Scientist: Which surface does this minibinder cover on its target, a DM13 domain-containing protein from Cytophagales?

The target sequence is: MRYREMYLLCLLSLASCIGTDFIDDPKDAAILTEVTSISLKVGETVQIEATYYYNMWVAKEDAELIWQSNDRSVASVDQSGKVTAVGKGQTKIQISYANEETVTVDVTVVENTDDVARVQITAPGSSLMINETIQLTARAFTMDDVEVTDKPVIWTSSNETLATVNSSGLVTAHANGIVSITAEIEDVKSPPFQLMIGTQARSGVFEGSGSYKAVGTVTLFIDDNDQLILTFSADFETSFALGTFVYLANSTSGTVVRSQGLEIAEVTTNGAKTYNVSLVNSSVGLNDYNYVILLCKPASITFGSAALN

The 70-residue starting binder is: QELTEEEEQAELEKGFSEFFAESERVLRRSSGAAASAALDRIYERNSRGATPRLRKQLRLLHRQKKRRAQ

Here is the predicted structure of the unmutated complex.
């Protein structure tokens, strides 16, 4: 770049600084949605809102998002994000920009509004030792979030060599490893619930700060490849605003988290998450931080926290 | 009167939280032009007397909430 062109580029950068009100909080590109799952009755339509943001905390309102349905016999989507419920079942809508940024929305289509549309697994924890047991609970809800009770539950383990689950949801651990449990009620499957067996781990439960939402459990553990892994449960939810970021920290104060915490990743959707902390900082150990924080980074506001035990 | 860094952050957190809560209530009960107009009224009210940092955050949040209303 020649000297004159460098000055012009610098001047253009300075001129665009008028629009960079958050110059001390740069943001990587992301796609944000307000939902990670939706439920529809056959024949209904819903508009999914998704926004592409680039590194100046400014929405690119003319961004051409690519919308794809994994099973158009269950639900279709047009290029504006309008979803049409086609047939009873479950599928995913994928949203991408420039083949790099991708987010998904889970879709459940029901025939009647009193049908089961969502199944959740809850548990007192997500890790156990060989020969220990853990009791899981499955809860079913309609598309209007009305709980459906007294329905049979079908429990499935992804690997019965590692762990088995009985008809009451009691899991027994048999061997070291990572296993997933699913619950199915009225042909609707829960998200997989991940269990870690024989792994040294710390865990916690999110609590929201003030009026902000923070729901779910977290687990921090060392995997078979000596990597420090952080996971969020499938029922994970957070508030979204100008950018929600995951931090490891030793304080819940937003400004202290922002200045002294370890930034892991931006969160743009609810639902299960997996992060490799060692790829962010290879020197971090299992006991170096005592909190997982959901931070609104531009404002240095803690939305929620989970104490690691 | 000059605010400390801590006092300015506290004002930011309070104002951000109030706008966030009000705007979420609007979006739960309305959409389209009605929601957009309500969001404009909330933004104008909460921006009066706001510090420069808070007003900046509210402007960005207001834009995002209006996009959701449509």
């Amino acid at each position: 770049m020649r000297y004159r062109e460098m000055y012009l580029l610098c001047l253009l950068s300075l001129a665009s600084c008028i629009g960079t009100d958050f110059i001390d909080d740069p943001k990587d590109a992301a796609i944000l949605t307000e939902v990670t799952s939706i439920s529809l009755k056959v024949g209904e339509t819903v508009q999914i809102e998704a926004t592409y943001y680039y590194n100046m905390w400014v929405a690119k309102e003319d961004a051409e998002l690519i919308w794809q349905s994994n099973d158009r016999s269950v639900a279709s989507v047009d290029q504006s994000g309008k979803v049409t419920a086609v047939g009873k079942g479950q599928t995913k809508i994928q949203i991408s920009y420039a083949n790099e940024e991708t987010v998904t929305v889970d879709v459940t289509v029901v025939e009647n509004t009193d049908d089961v549309a969502r199944v959740q697994i809850t548990a007192p924890g997500s890790s156990l030792m060989i020969n220990e047991t853990i009791q899981l609970t499955a809860r079913a809800f309609t598309m209007d979030d009305v709980e459906v009770t007294d329905k049979p539950v079908i429990w499935t383990s992804s690997n019965e060599t590692l762990a088995t689950v009985n008809s009451s949801g009691l899991v027994t651990a048999h061997a070291n490893g990572i296993v997933s449990i699913t619950a199915e009620i009225e042909d609707v499957k829960s998200p997989p619930f991940q269990l870690m067996i024989g792994t040294q781990a710390r865990s916690g439960v999110f609590e929201g700060s003030g009026s902000y939402k923070a729901v779910g459990t977290v687990t921090l553990f060392i995997d078979d490849n000596d990597q420090l892994i952080l996971t969020f449960s499938a029922d994970f939810e957070t508030s979204f605003a100008l950018g929600t970021f995951v931090y490891l920290a030793n304080s819940t104060s937003g400004t202290v988290v922002r200045s002294q915490g370890l930034e892991i990743a931006e969160v743009t959707t609810n639902g299960a998450k997996t992060y490799n902390v060692s790829l962010v900082n290879s020197s971090v150990g299992l006991n170096d931080y005592n909190y997982v924080i959901l931070l609104c980074k531009p404002a240095s506001i803690t939305f929620g926290s989970a104490a690691l035990n | 009167q000059e605010l400390t860094e801590e006092e300015e952050q506290a004002e930011l957190e309070k104002g951000f939280s109030e706008f966030f809560a009000e705007s979420e209530r609007v979006l739960r009960r309305s959409s389209g032009a009605a929601a957009s107009a309500a969001l404009d009224r909330i933004y104008e009210r909460n921006s009066r007397g706001a510090t420069p940092r808070l007003r900046k955050q509210l402007r960005l949040l207001h834009r995002q909430k209006k996009r959701r209303a449509q």

Colleague: Binder helices 1 and 3 cover a largely nonpolar patch formed by the target's loop residues Y212 and S239 to L242, together with C296, P298 to I301 and F303. Residues numbered above 70 are always the target's, and lower ones are the binder's unless I say otherwise. All structures and outcomes here are computed, not measured.

Scientist: What is the predicted binding consequence of F20->Y?

Colleague: Decline, and a large one. F20, in helix 1, rests against Y212, S239 and A241, and with tyrosine the binder cannot be placed reliably. The added hydroxyl may be hard to accommodate in this particular design.

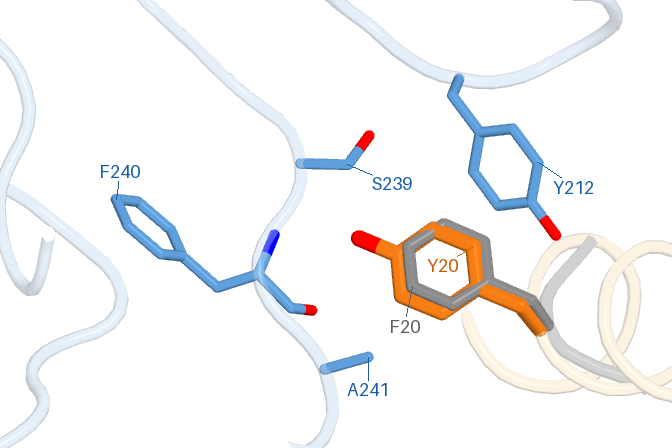
F20->Y beside target Y212, S239, F240 and A241, with the old side chain gray, the new one orange and target residues blue. Here and below, any dashes link polar atoms that lie close in one sampled model; only those that persist from model to model count as bonds in the text.

Scientist: Gain, loss or no change from R68->K?

Colleague: Essentially no change in predicted binding. R68, in helix 3, forms a salt bridge with target E34. Lysine keeps the charge but finds no lasting partner as the pose shifts, so that bridge seems dispensable.

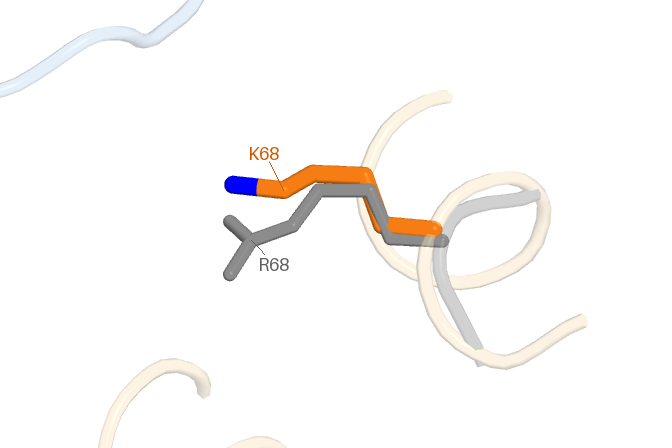
R68->K, with no target residue near enough to show.

Scientist: True or false: with L12->W + R67->H + Q70->Y, predicted binding falls below the running best.

Colleague: True, far below, and no dependable pose emerges. Originally L12 touches A299, R67 touches target E61, and the terminal Q70 has no regular partner. Tryptophan could be too bulky beside A299, but the three effects cannot be separated.

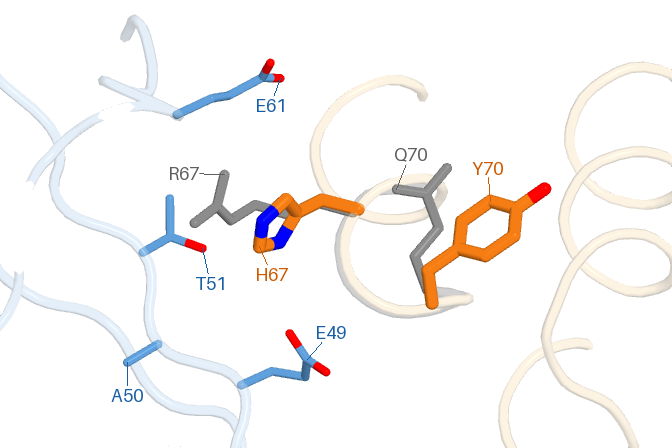
R67->H + Q70->Y, with target E49, A50, T51 and E61.

Scientist: Before I order L12->W + F16->G + Q70->N, is it expected to hurt binding?

Colleague: Yes, badly, and again the binder's placement is uncertain. F16 normally nestles among Y212, A241, L242, C296, A299, I301 and F303. Glycine removes that ring and tends to loosen helices, a plausible cause, though this variant also shares W12 with the previous one.

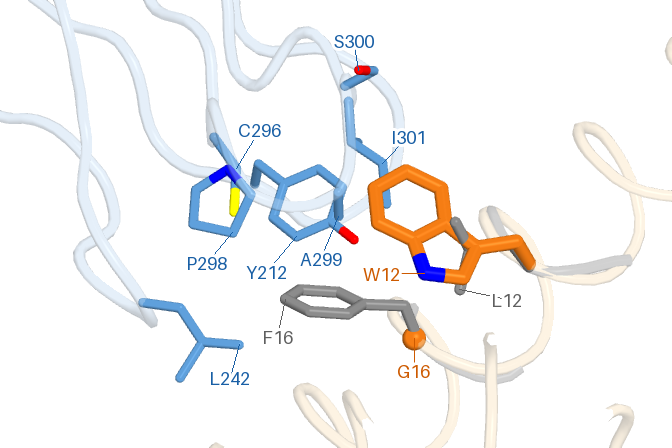
L12->W + F16->G, with target residues including Y212, L242, A299 and I301.

Scientist: Would R67->F be a stronger or weaker candidate for binding?

Colleague: Neither; the predictions are about equal. Phenylalanine gives up arginine's contact with target E61 and makes no stable replacement, suggesting that this contact matters little.

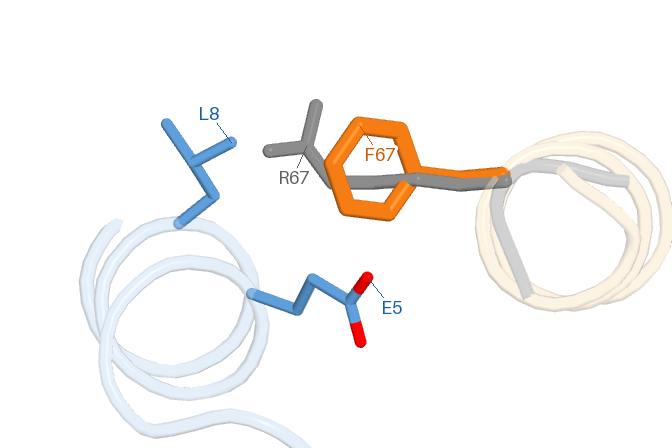
R67->F, with target E5 and L8.

Scientist: Give me a verdict on the predicted effect of K56->Y + R63->W + R67->L.

Colleague: Decline. Two previously unengaged helix 3 positions now reach the target, Y56 meeting target Y3 and W63 meeting target Y7, while L67 loses target E61. The pose shifts, so the new aromatics may draw the binder away from a better fit. The starting design remains the running best.

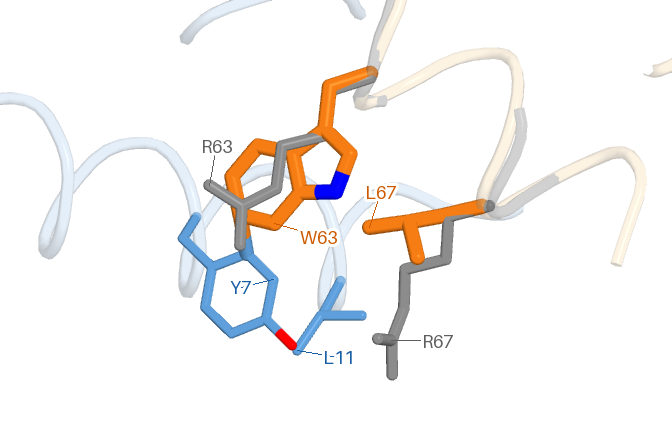
R63->W + R67->L, with target Y7 and L11.

Scientist: Is L12->Y + Q57->F + R59->A a gain, a loss or no change?

Colleague: A predicted gain, and it becomes the running best. Q57, in helix 3, touches A299 and hydrogen-bonds to the P298 backbone; F57 instead lies against L242, P298 and A299, nonpolar neighbours that should suit a ring. Y12 trades leucine's packing against A299 for a bond to its backbone and contact with I301. Position 59 has no consistent contact either way. As the binder shifts, Q9 loses its hydrogen bonds to the A299 and S300 backbone, and E13 leaves I301. No single substitution can take the credit.

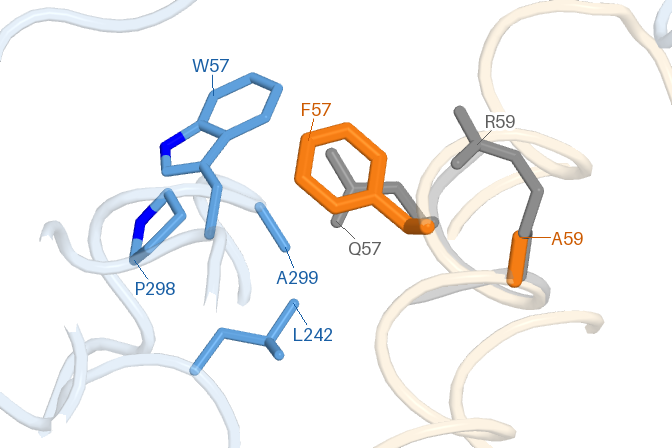
Q57->F + R59->A, with target W57, L242, P298 and A299.

Scientist: True or false: adding R55->E weakens predicted binding.

Colleague: True, greatly, and the binder adopts a different pose. Neither side chain at this helix 3 position holds on to the target, so direct contacts don't explain it. Reversing the charge might disturb the binder's own helices or its longer-range electrostatics.

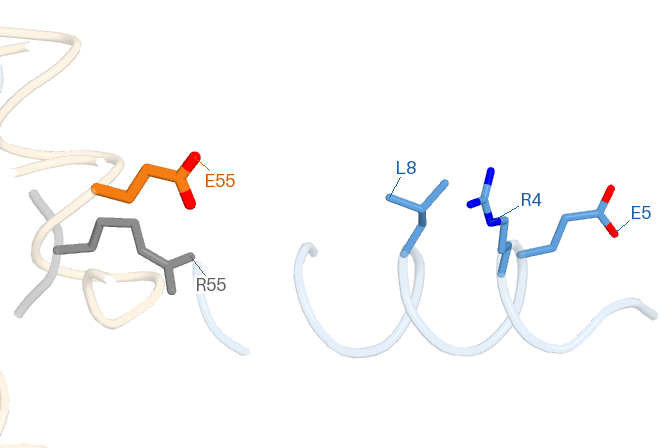
R55->E, with target R4, E5 and L8.

Scientist: Before Y12->L goes on the order sheet, does it hurt modelled binding?

Colleague: No, it helps, giving a new running best. Leucine only grazes A299 and I301 and lacks tyrosine's hydrogen bond, but the pose adjusts, Q9 regains its bonds to A299 and S300, and E13 returns to I301. The smaller residue probably lets helix 1 seat better. The remaining pair, Q57->F + R59->A, thus improves on the start without Y12.

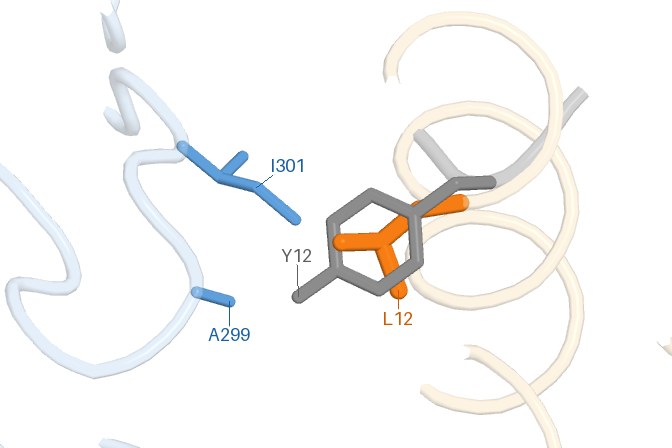
Y12->L, with target A299 and I301.

Scientist: Is F20->Y + A59->R + K65->M a stronger or weaker candidate?

Colleague: Neither; predicted binding seems equivalent, so the running best stands. Y20 keeps phenylalanine's neighbours and adds a hydrogen bond to S239, while positions 59 and 65 remain unengaged. L12 also settles against A299, and Q64 bonds to the L242 backbone. Tyrosine is tolerated here, unlike in the starting design, so its effect apparently depends on the surrounding sequence.

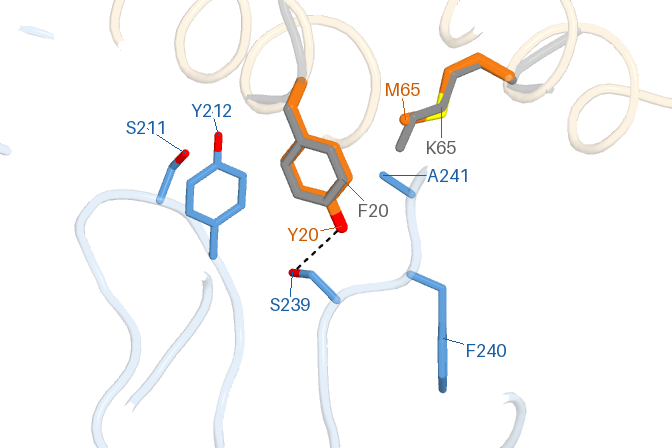
F20->Y + K65->M, with target residues including Y212, S239 and A241.

Scientist: What does E18->R + A34->E + R68->H do to predicted binding?

Colleague: Improvement, and all three carry forward. They sit in binder helices 1, 2 and 3 respectively, and none has a persistent target contact in the running best or the variant. The pose shifts and L12 closes onto A299, but the contacts don't reveal why, or which substitution is responsible.

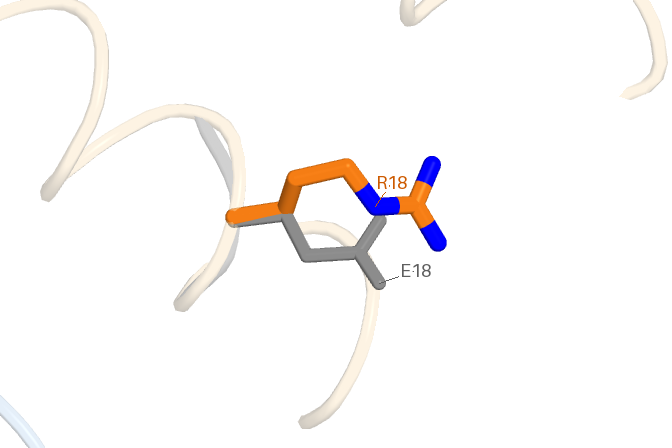
E18->R, with no target residue near enough to show.

Scientist: Gain, loss or no change from F20->K?

Colleague: A large predicted loss, leaving no trustworthy pose. A flexible, charged chain replaces the ring lying against Y212, S239 and A241. Lysine probably covers that surface poorly and is costly to shield from water.

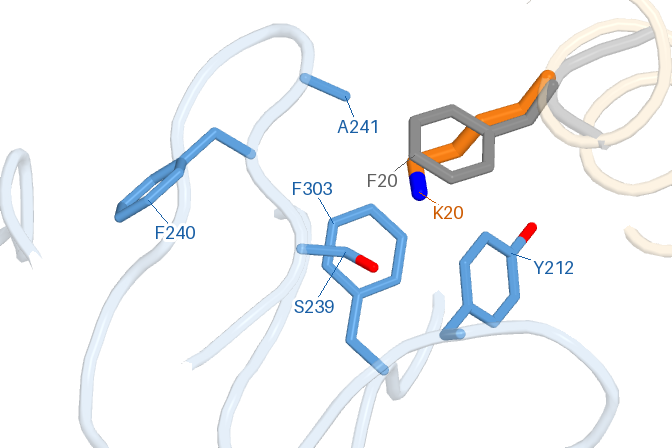
F20->K, with target Y212, S239, F240, A241 and F303.

Scientist: True or false: F16->L is predicted to bind less well than the running best.

Colleague: True, far less well. F16 reaches Y212, A241, C296, A299, I301 and F303, whereas leucine retains only I301. The binder shifts, and although the S17 backbone gains a hydrogen bond to S211, L60 comes off L242. Being hydrophobic appears insufficient here without the ring's size and shape.

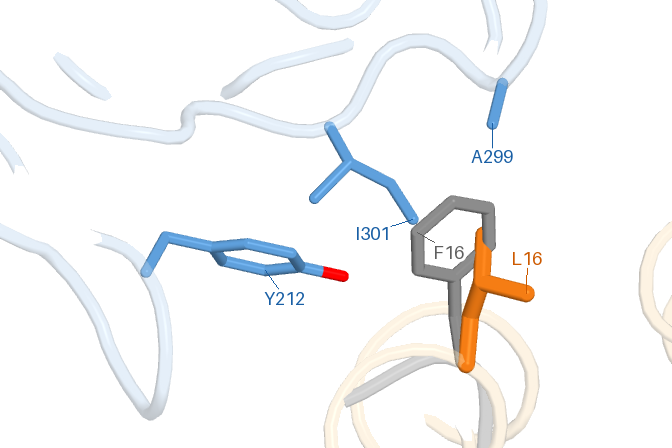
F16->L, with target Y212, A299 and I301.

Scientist: If I order Q9->E + S17->E + F20->Y, should I expect binding to suffer?

Colleague: Yes, it is predicted to weaken. Where S17 only brushes S211 and Y212, E17 lies along G210 to Y212 and hydrogen-bonds to S211 and Y212. Y20 again adds its bond to S239. However, E9 scarcely reaches T255, which Q9 rests against, and loses the bonds to A299 and S300, while L12 slips off A299 in the shifted pose. Glutamate lacks glutamine's hydrogen-bond donor, which may matter, though its effect isn't isolated.

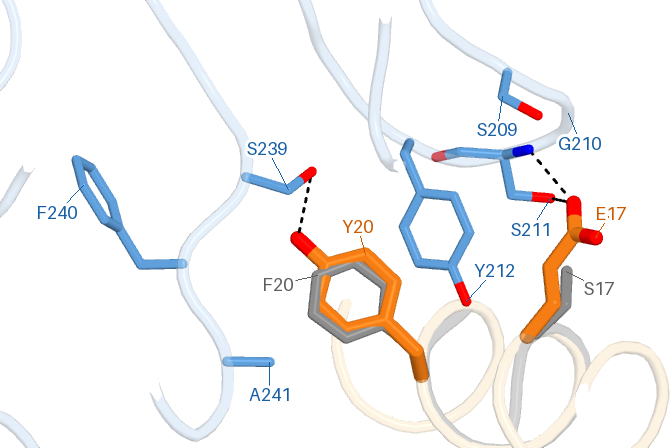
S17->E + F20->Y, with target S209 to Y212 and S239 to A241.

Scientist: Would E13->D + S17->Y + R29->H make a stronger or weaker candidate?

Colleague: Weaker, by prediction. Y17 gains packing along G210 to Y212 and a bond to the S211 backbone, but the shorter D13 hardly reaches I301, the pose moves, and Q9 loses its bond to S300. Position 29 stays unengaged. As in the previous variant, new contacts on this loop seem not to repay losses around A299 to I301.

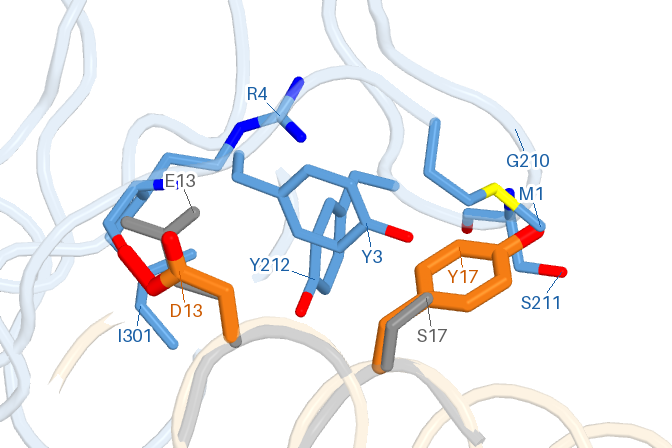
E13->D + S17->Y, with target residues including G210, S211, Y212 and I301.

Scientist: Which design is best overall?

Colleague: The one carrying E18->R + A34->E + Q57->F + R59->A + R68->H. Its predicted binding is far better than the start's, and its interface is modelled with confidence.

Its sequence is: QELTEEEEQAELEKGFSRFFAESERVLRRSSGAEASAALDRIYERNSRGATPRLRKFLALLHRQKKRHAQ

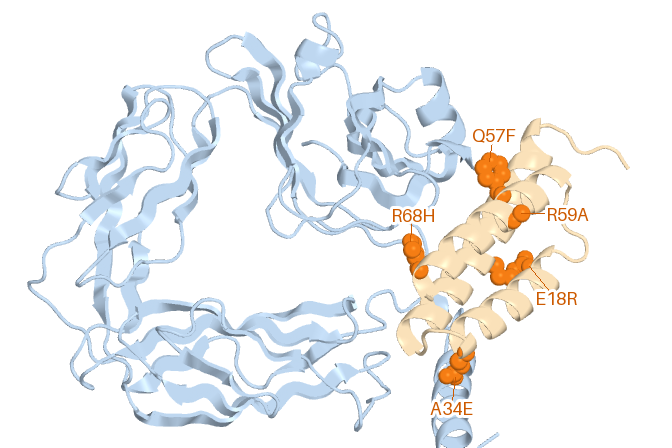
The final complex, with the target pale blue, the binder pale orange and side chains that differ from the start as orange spheres.

Scientist: So what does this target want from a binder?

Colleague: The predictions favor an aromatic core, with F16 among Y212, A241, C296, A299, I301 and F303, and F20 against Y212, S239 and A241. Helix 3 covers L242 with nonpolar F57, L60 and L61, although the benefit of F57 is never isolated. Around that core, they favor glutamines that bond to target backbone, Q9 at A299 and S300 and Q64 at A241, plus a modestly sized L12 and an E13 long enough to reach I301. The starting contacts of R67 and R68 look optional.

They disfavor a smaller residue at 16, lysine at 20, glutamate at 55 and bulky aromatics at 12, while tyrosine at 20 is a context-dependent risk. Variants that add contacts at the edges while shifting the pose also tend to fare worse, so preserving the central fit appears to come first.